Scientist: The target is the cell envelope integrity protein TolA from an unclassified Mesorhizobium: MHWLMVALSLAVSLVTSDYAAGAESASKQKAATYLSDKLVGCWNIPVSDEFVITRVHISLNRDGSLAAPPKILNPATEPQGKRFNDSAVRAITRCAPFTGLAAYLDSYQVWREITVNFDARVMSSSTQQK

The starting nanobody, numbered sequentially rather than by an antibody scheme, is: QVQLQESGGGLVQAGGSLRLSCTTSGFTLSDYDSSWFRQAPGEEREFVGAIDRYGFYTDYADSVKGRFTISRDNAKNTFYLQMNSLKTEDTAVYYCAAQDGKSYWREEDVDYWGQGTQVTVSS

Structure prediction before any mutation:
Amino acid sequence: MHWLMVALSLAVSLVTSDYAAGAESASKQKAATYLSDKLVGCWNIPVSDEFVITRVHISLNRDGSLAAPPKILNPATEPQGKRFNDSAVRAITRCAPFTGLAAYLDSYQVWREITVNFDARVMSSSTQQK
Amino acid sequence: QVQLQESGGGLVQAGGSLRLSCTTSGFTLSDYDSSWFRQAPGEEREFVGAIDRYGFYTDYADSVKGRFTISRDNAKNTFYLQMNSLKTEDTAVYYCAAQDGKSYWREEDVDYWGQGTQVTVSS
């Protein structure tokens, strides 16, 4: 009886430790995938001959609302780059609150602060080339 | 016929840089997330990094953060791994991979694999 409780405790500890690490990573990806799917629908890509990548830091509350204004990590100095920067901030603001993140609250510490990239060249489809 | 083919592997001195390419065919790359894995001799294959299909999110193993960068060019059906500040510990066979909404860090969740390319970092 006593050795069964010790063995069960060890087994649970090892399983929960491995499971928790895997579950956290899975929840991080699911939150990131949800965010990406929302942002693609909210981003009005500027018409331009030249593409500027905007990197934005997003701070989020547990309800998926913005905890702070989005912060551009690579602010552009030229007007065309500023149009891309502004479009990224508008996309985030338009999509917030990201209410679907409520499904991933067990990994809130992972997605509460997240960096996203707005790169219009990645968004081009293979059908545009054919 | 689904194909992923790595290129750009080779021998490089420590501190150097190398760019790997993964050229894809037989599926629509823009429908898939992209990732890189590596396997050193006698080791398990390990996650290196991933980029989602829209490019919004990237993730990297702690051992390569700040040194490696993943990018995509959907127009060329290709994704890349830029490796800077290479260390002898980066010596491995590098595999490109694609998956549809599954765990990108888990090799068992990969839908399509490349054949692998050798990267050797000499001191």

Colleague: Every structure and outcome here is a computed prediction, with no lab measurement behind it.

Scientist: Which way, if any, does G55→M/S103→H/W105→H move binding?

Colleague: Sharply downward, by prediction. Binder W105 originally rests against target S25, A26 and Q29, while G55 and S103 make only glancing contact. The variant has no reliable pose, and no single edit can be blamed.

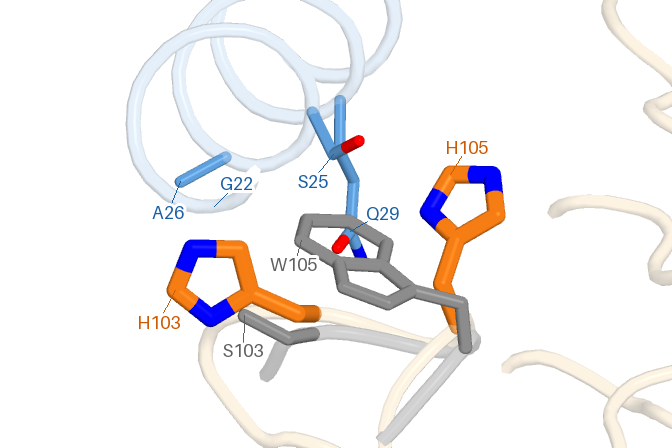
W105→H/S103→H overlaid on the earlier pose, with old side chains gray, new ones orange, and target S25, A26 and Q29 blue. Each close-up shows one of several predicted models, with close polar atoms joined by dashes; a bond that most other predictions lack is treated as absent in the text.

Scientist: Does S30→L strengthen the binder's hold?

Colleague: Yes, predicted binding improves, and this becomes the template, the running best that subsequent edits build on. The CDR1 serine has no steady contact, whereas leucine grazes target V122. The pose shifts and binder N74 loses its hydrogen bond to that valine's backbone, so contacts don't readily explain the gain.

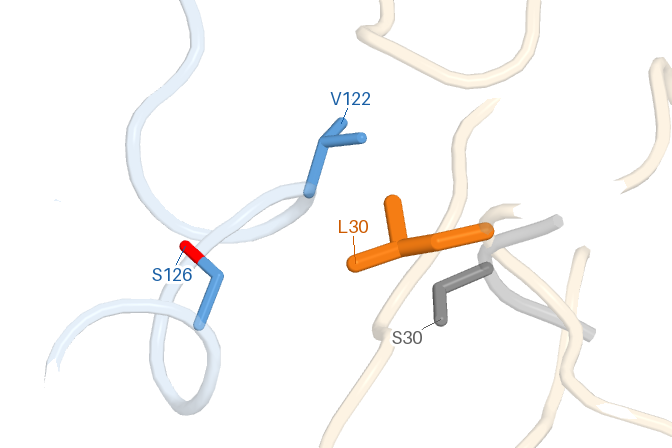
S30→L beside target V122 and S126.

Scientist: Is D59→G/K102→L tolerated without loss of affinity?

Colleague: No, much of the predicted affinity is lost. In the template, D59 brushes target K28, and K102 makes a backbone hydrogen bond to target Q29. The variant can't be placed confidently, leaving the cause unclear.

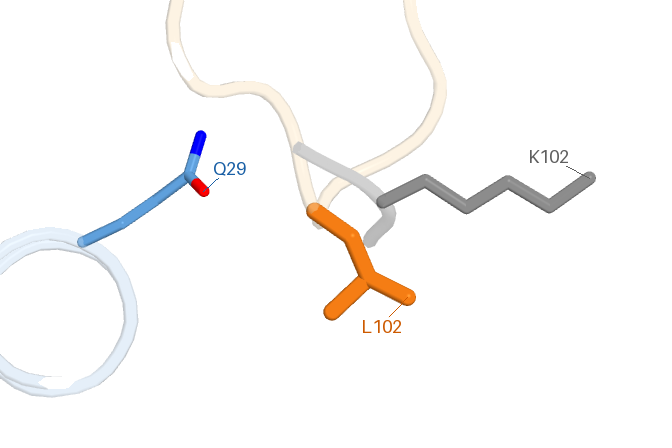
K102→L beside target Q29.

Scientist: What about F56→M/Y57→A in CDR2? Worth it?

Colleague: Probably not; binding is predicted to fall steeply. Methionine keeps phenylalanine's packing against target S36, L39, V40, W43 and F118. Alanine gives up tyrosine's packing on target A32 and I114, and the pose shifts. That suggests position 57, though the edits aren't separated.

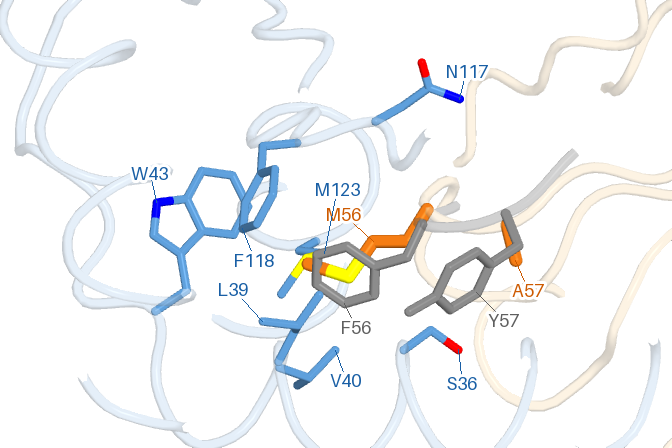
F56→M/Y57→A with target S36, L39, V40, W43 and F118.

Scientist: In what direction would Y104→E/W105→S take binding?

Colleague: Far downward in the prediction. These CDR3 rings cover target helix residues S25, A26 and Q29. In the shifted pose, glutamate meets A26 and serine hydrogen-bonds to Q29, while binder K102 loses its bond to Q29. The polar replacements probably cover the helix less well.

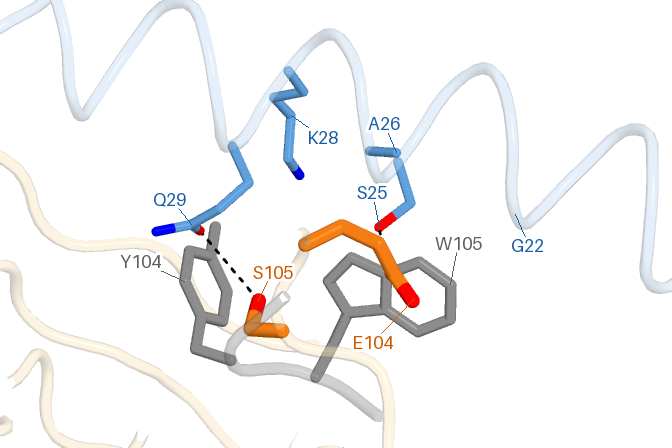
Y104→E/W105→S near target S25, A26 and Q29.

Scientist: Does Y54→W/Y57→T/K102→R tighten binding?

Colleague: No, predicted binding stays roughly level, so the template stands. Tryptophan keeps target V40, trades M123 for S36 and hydrogen-bonds to D37. Threonine keeps target A32 but loses I114. Arginine swaps the bond to target Q29 for T33 packing and a D37 salt bridge. The pose shifts, and binder W105 loses its packing. Gains and losses may cancel.

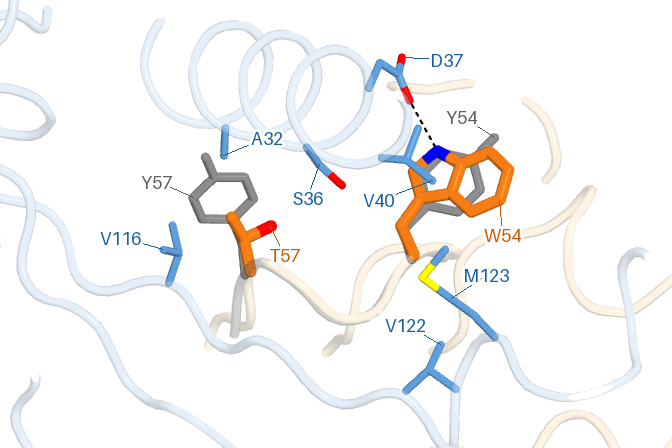
Y54→W/Y57→T with target A32, S36, D37 and V40.

Scientist: Can the binder take Y57→E without losing affinity?

Colleague: No, a large loss is predicted. Tyrosine lies against target A32 and I114, while the glutamate variant has no dependable pose. A charge probably suits that nonpolar patch poorly.

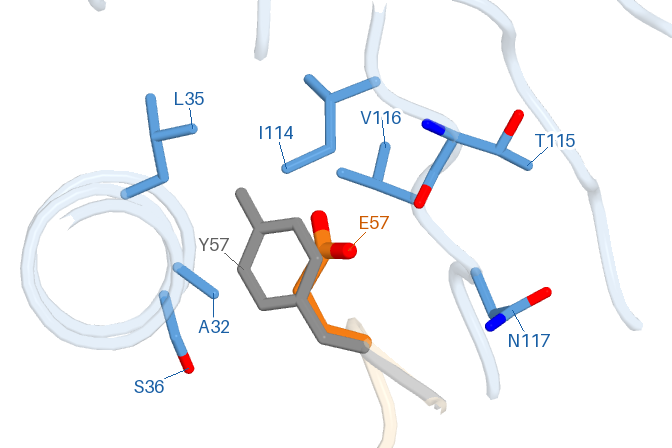
Y57→E overlaid on the earlier pose, near target A32, S36 and I114.

Scientist: Is Y57→S worth making?

Colleague: Probably not; expected binding drops heavily, and no trustworthy pose emerges. Serine keeps a hydroxyl but lacks the ring that spans target A32 and I114, so a loss here needn't involve charge.

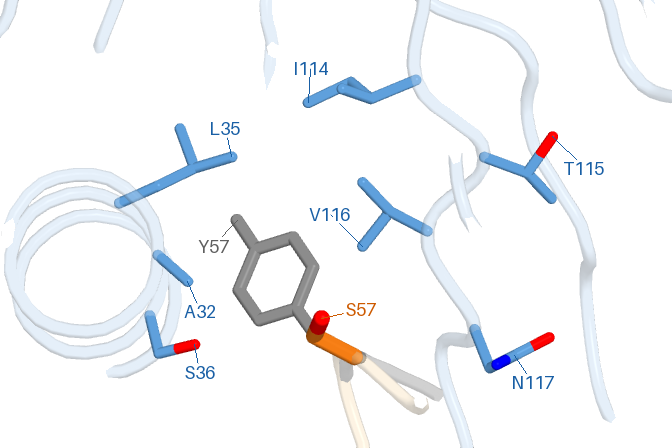
Y57→S near target A32, S36 and I114.

Scientist: Where does Y54→L/F56→Y move binding?

Colleague: A long way down, as modelled. Binder Y54 normally contacts target V40 and M123, and F56 sits among target L39, V40, W43 and F118. An added hydroxyl may be costly in that hydrophobic pocket, but paired edits and an uncertain pose leave this a guess.

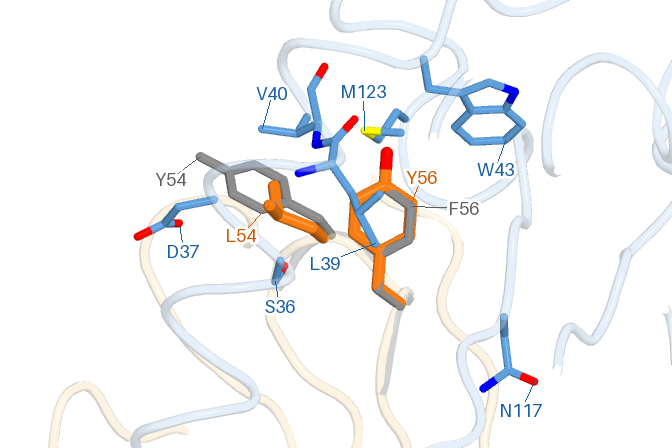
Y54→L/F56→Y overlaid on the earlier pose, with target L39, V40, W43 and M123.

Scientist: Does Y54→T/K102→G give a stronger hold?

Colleague: No, predicted binding weakens. Threonine keeps target V40 but exchanges M123 for S36, while glycine preserves the backbone bond to target Q29. The pose shifts, restoring binder N74's bond to target V122. Either the missing ring or a looser CDR3 could be responsible.

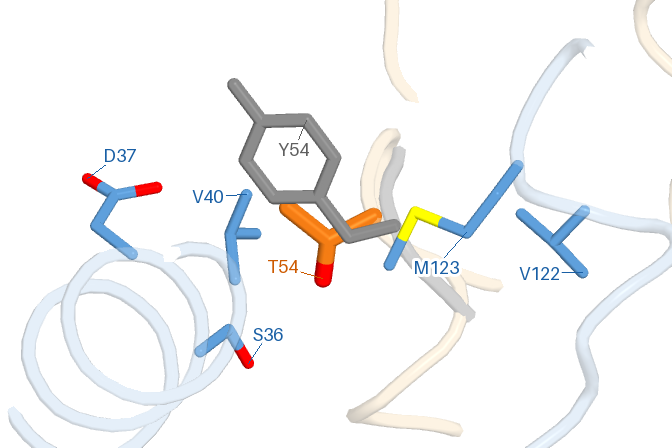
Y54→T near target S36, V40 and M123.

Scientist: Is K102→G/Y104→E/W105→Y tolerated?

Colleague: No, computed affinity falls greatly. Glycine loses the bond to target Q29, although glutamate gains one and reaches target A26. Tyrosine meets target Q29 instead of S25 and A26. Binder Y57 also leaves target I114, so the pose shift may carry the damage into CDR2.

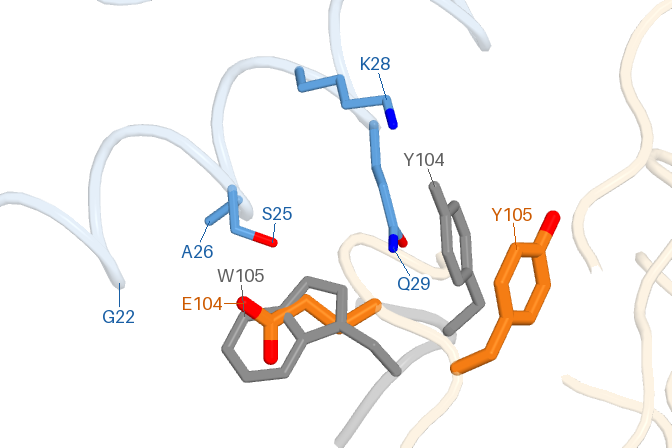
Y104→E/W105→Y near target S25, A26 and Q29.

Scientist: Would W105→A alone be worthwhile?

Colleague: Probably not; binding is predicted to fall. Tryptophan presses against target S25 and A26, whereas alanine only skims S25 and Q29 in an altered pose. A methyl group seems too small to cover this stretch.

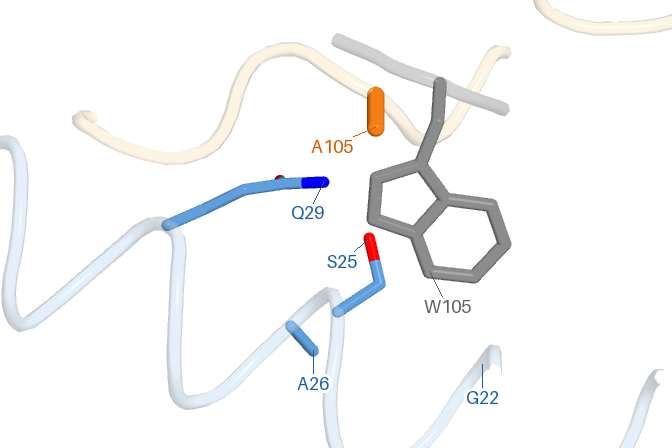
W105→A near target S25, A26 and Q29.

Scientist: Which way does L30→F/W105→R send binding?

Colleague: Upward, by prediction, making this the template. Where leucine grazed target V122, phenylalanine lies against S126 and Q129. Arginine loses target A26 but keeps S25 and hydrogen-bonds to it. Binder Y57, D59 and N74 also gain contacts. Either edit could account for the improvement.

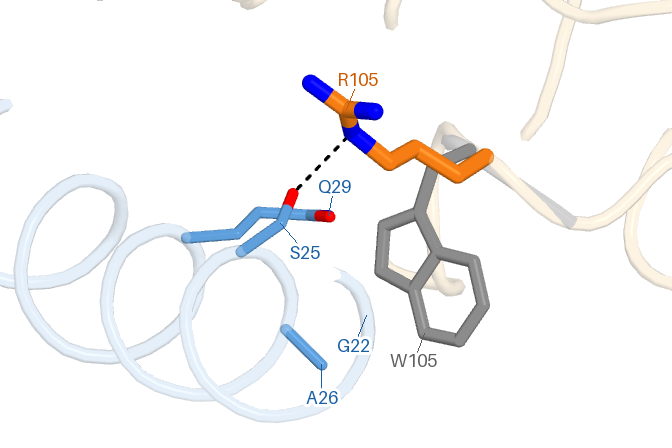
W105→R near target S25, A26 and Q29.

Scientist: Does G101→P/R105→W/R106→K strengthen binding?

Colleague: Yes, a gain is predicted, and all three edits enter the template. Proline brushes target T33, where glycine had no steady contact, and tryptophan engages target Q29 in place of arginine's S25. Neither residue at 106 makes lasting contact. Binder K102's backbone bond moves from target Q29 to K30, while binder S103 and W105 form backbone bonds to Q29. Proline may stiffen CDR3 helpfully, but its effect isn't isolated.

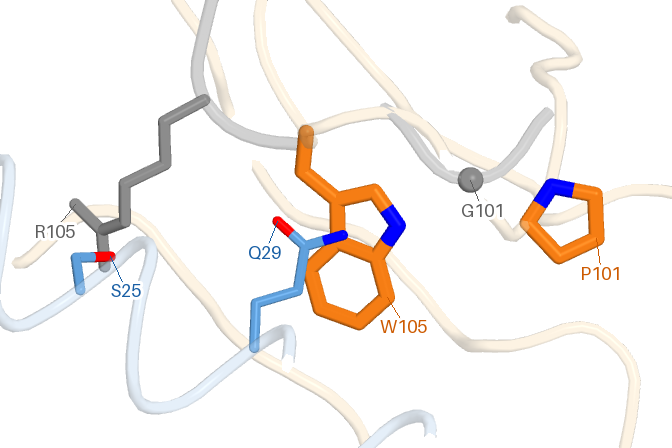
G101→P/R105→W with target S25 and Q29.

Scientist: Does affinity survive G55→A/D59→F/Y104→F?

Colleague: No, it is predicted to drop sharply. Light touches become packing, with A55 on target V122 and F59 on target K28, and F104 adds target Q29. But the pose shifts, and binder framework residues D73 and N74 let go of target R121, which may outweigh those additions.

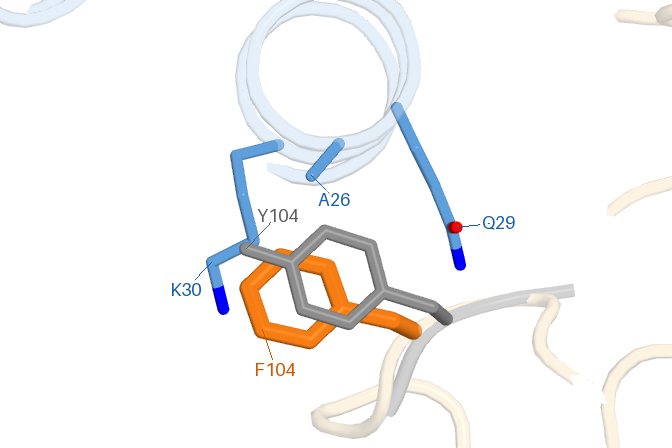
Y104→F with target A26, Q29 and K30.

Scientist: And G55→F by itself, is that worth it?

Colleague: Probably not; modelled binding is far weaker. Glycine scarcely meets target N117 and V122, while phenylalanine makes a backbone bond to N117 and contacts target D119 and V122. Again the framework loses target R121. A side chain here may prevent the binder from seating properly.

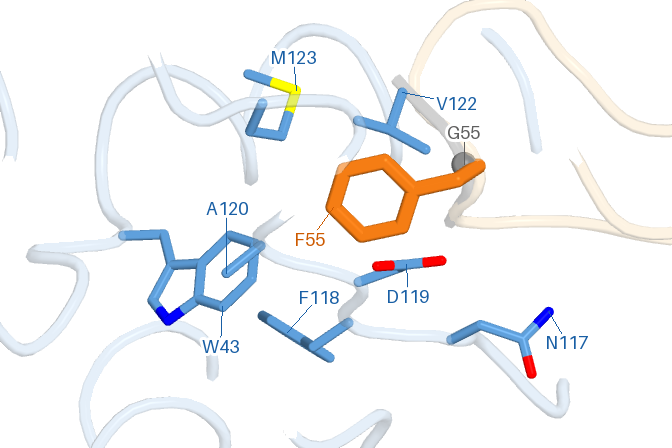
G55→F among target N117, D119 and V122.

Scientist: In what direction does T28→G/Y57→Q move binding?

Colleague: Steeply downward, the prediction says. Glycine loses a faint contact with target Q128. Glutamine keeps target A32 and hydrogen-bonds to its backbone and to S36, but gives up target K28 and I114. Those bonds may not replace the ring, though the other edit could contribute.

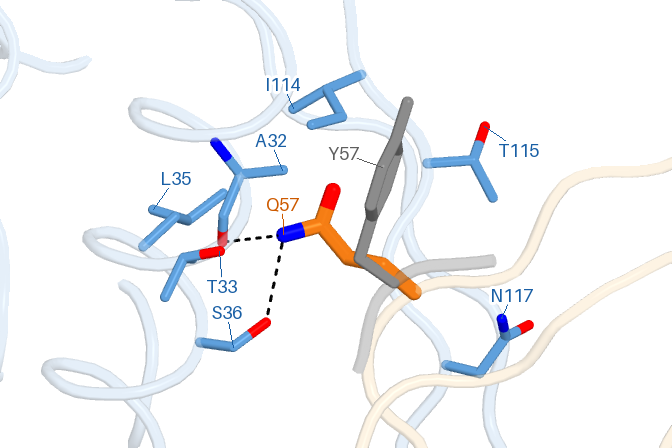
Y57→Q near target A32, S36 and I114.

Scientist: Does D52→N/Y57→N/P101→Y improve the hold?

Colleague: No, predicted binding is much weaker, with no credible pose. The edits put at risk D52's hydrogen bond to target S36, Y57's packing and P101's light contact with target T33. Their shares can't be separated.

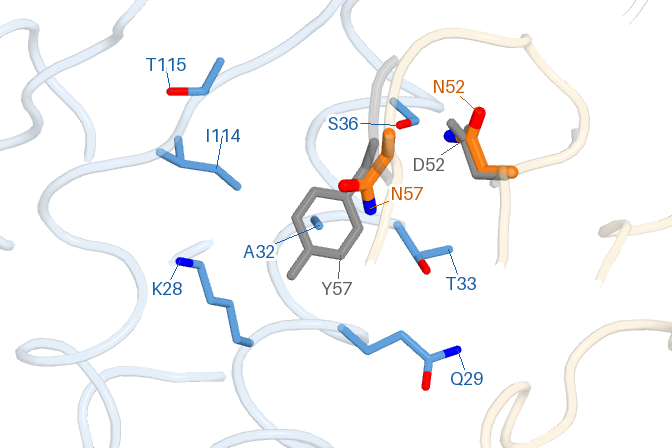
D52→N/Y57→N overlaid on the earlier pose, with target K28, A32, S36 and I114.

Scientist: Which design ranks highest overall?

Colleague: The one carrying S30→F/G101→P/R106→K, predicted to bind far better than the start: QVQLQESGGGLVQAGGSLRLSCTTSGFTLFDYDSSWFRQAPGEEREFVGAIDRYGFYTDYADSVKGRFTISRDNAKNTFYLQMNSLKTEDTAVYYCAAQDPKSYWKEEDVDYWGQGTQVTVSS

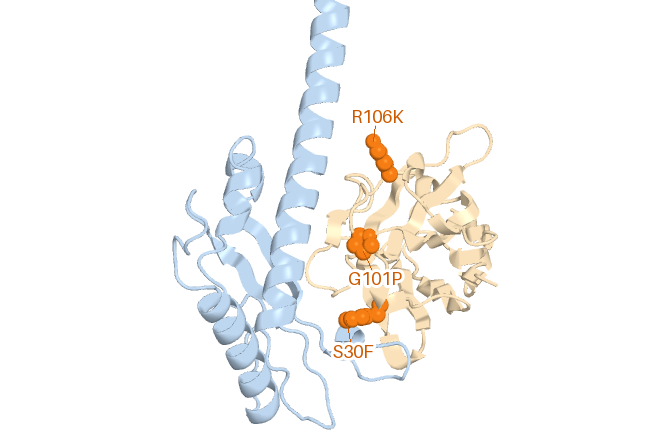
The final complex, with the target pale blue, the binder pale orange and side chains that differ from the start as orange spheres.

Scientist: So what does this target want from a binder?

Colleague: The predictions favor an aromatic CDR2: Y54 on target S36, V40 and M123, F56 in the pocket of target L39, V40, W43 and F118, and Y57 across target K28, A32 and I114. Of these, only Y57 is tested alone. Binder D52 hydrogen-bonds to target S36, and F56 pairs its backbone with target N117. Glycine is favored at 55, perhaps letting framework R72, D73 and N74 settle against target R121 and V122.

They also favor a hydrophobic residue at binder position 30, where the final phenylalanine meets target M123. CDR3 does best with backbone bonds to target Q29 and K30 and large side chains at 104 and 105, with either tryptophan or arginine serving at 105.

They argue against a side chain at 55, small or acidic residues at 57, and shrinking 105. Added local contacts are no guarantee of better predicted binding when others are lost elsewhere.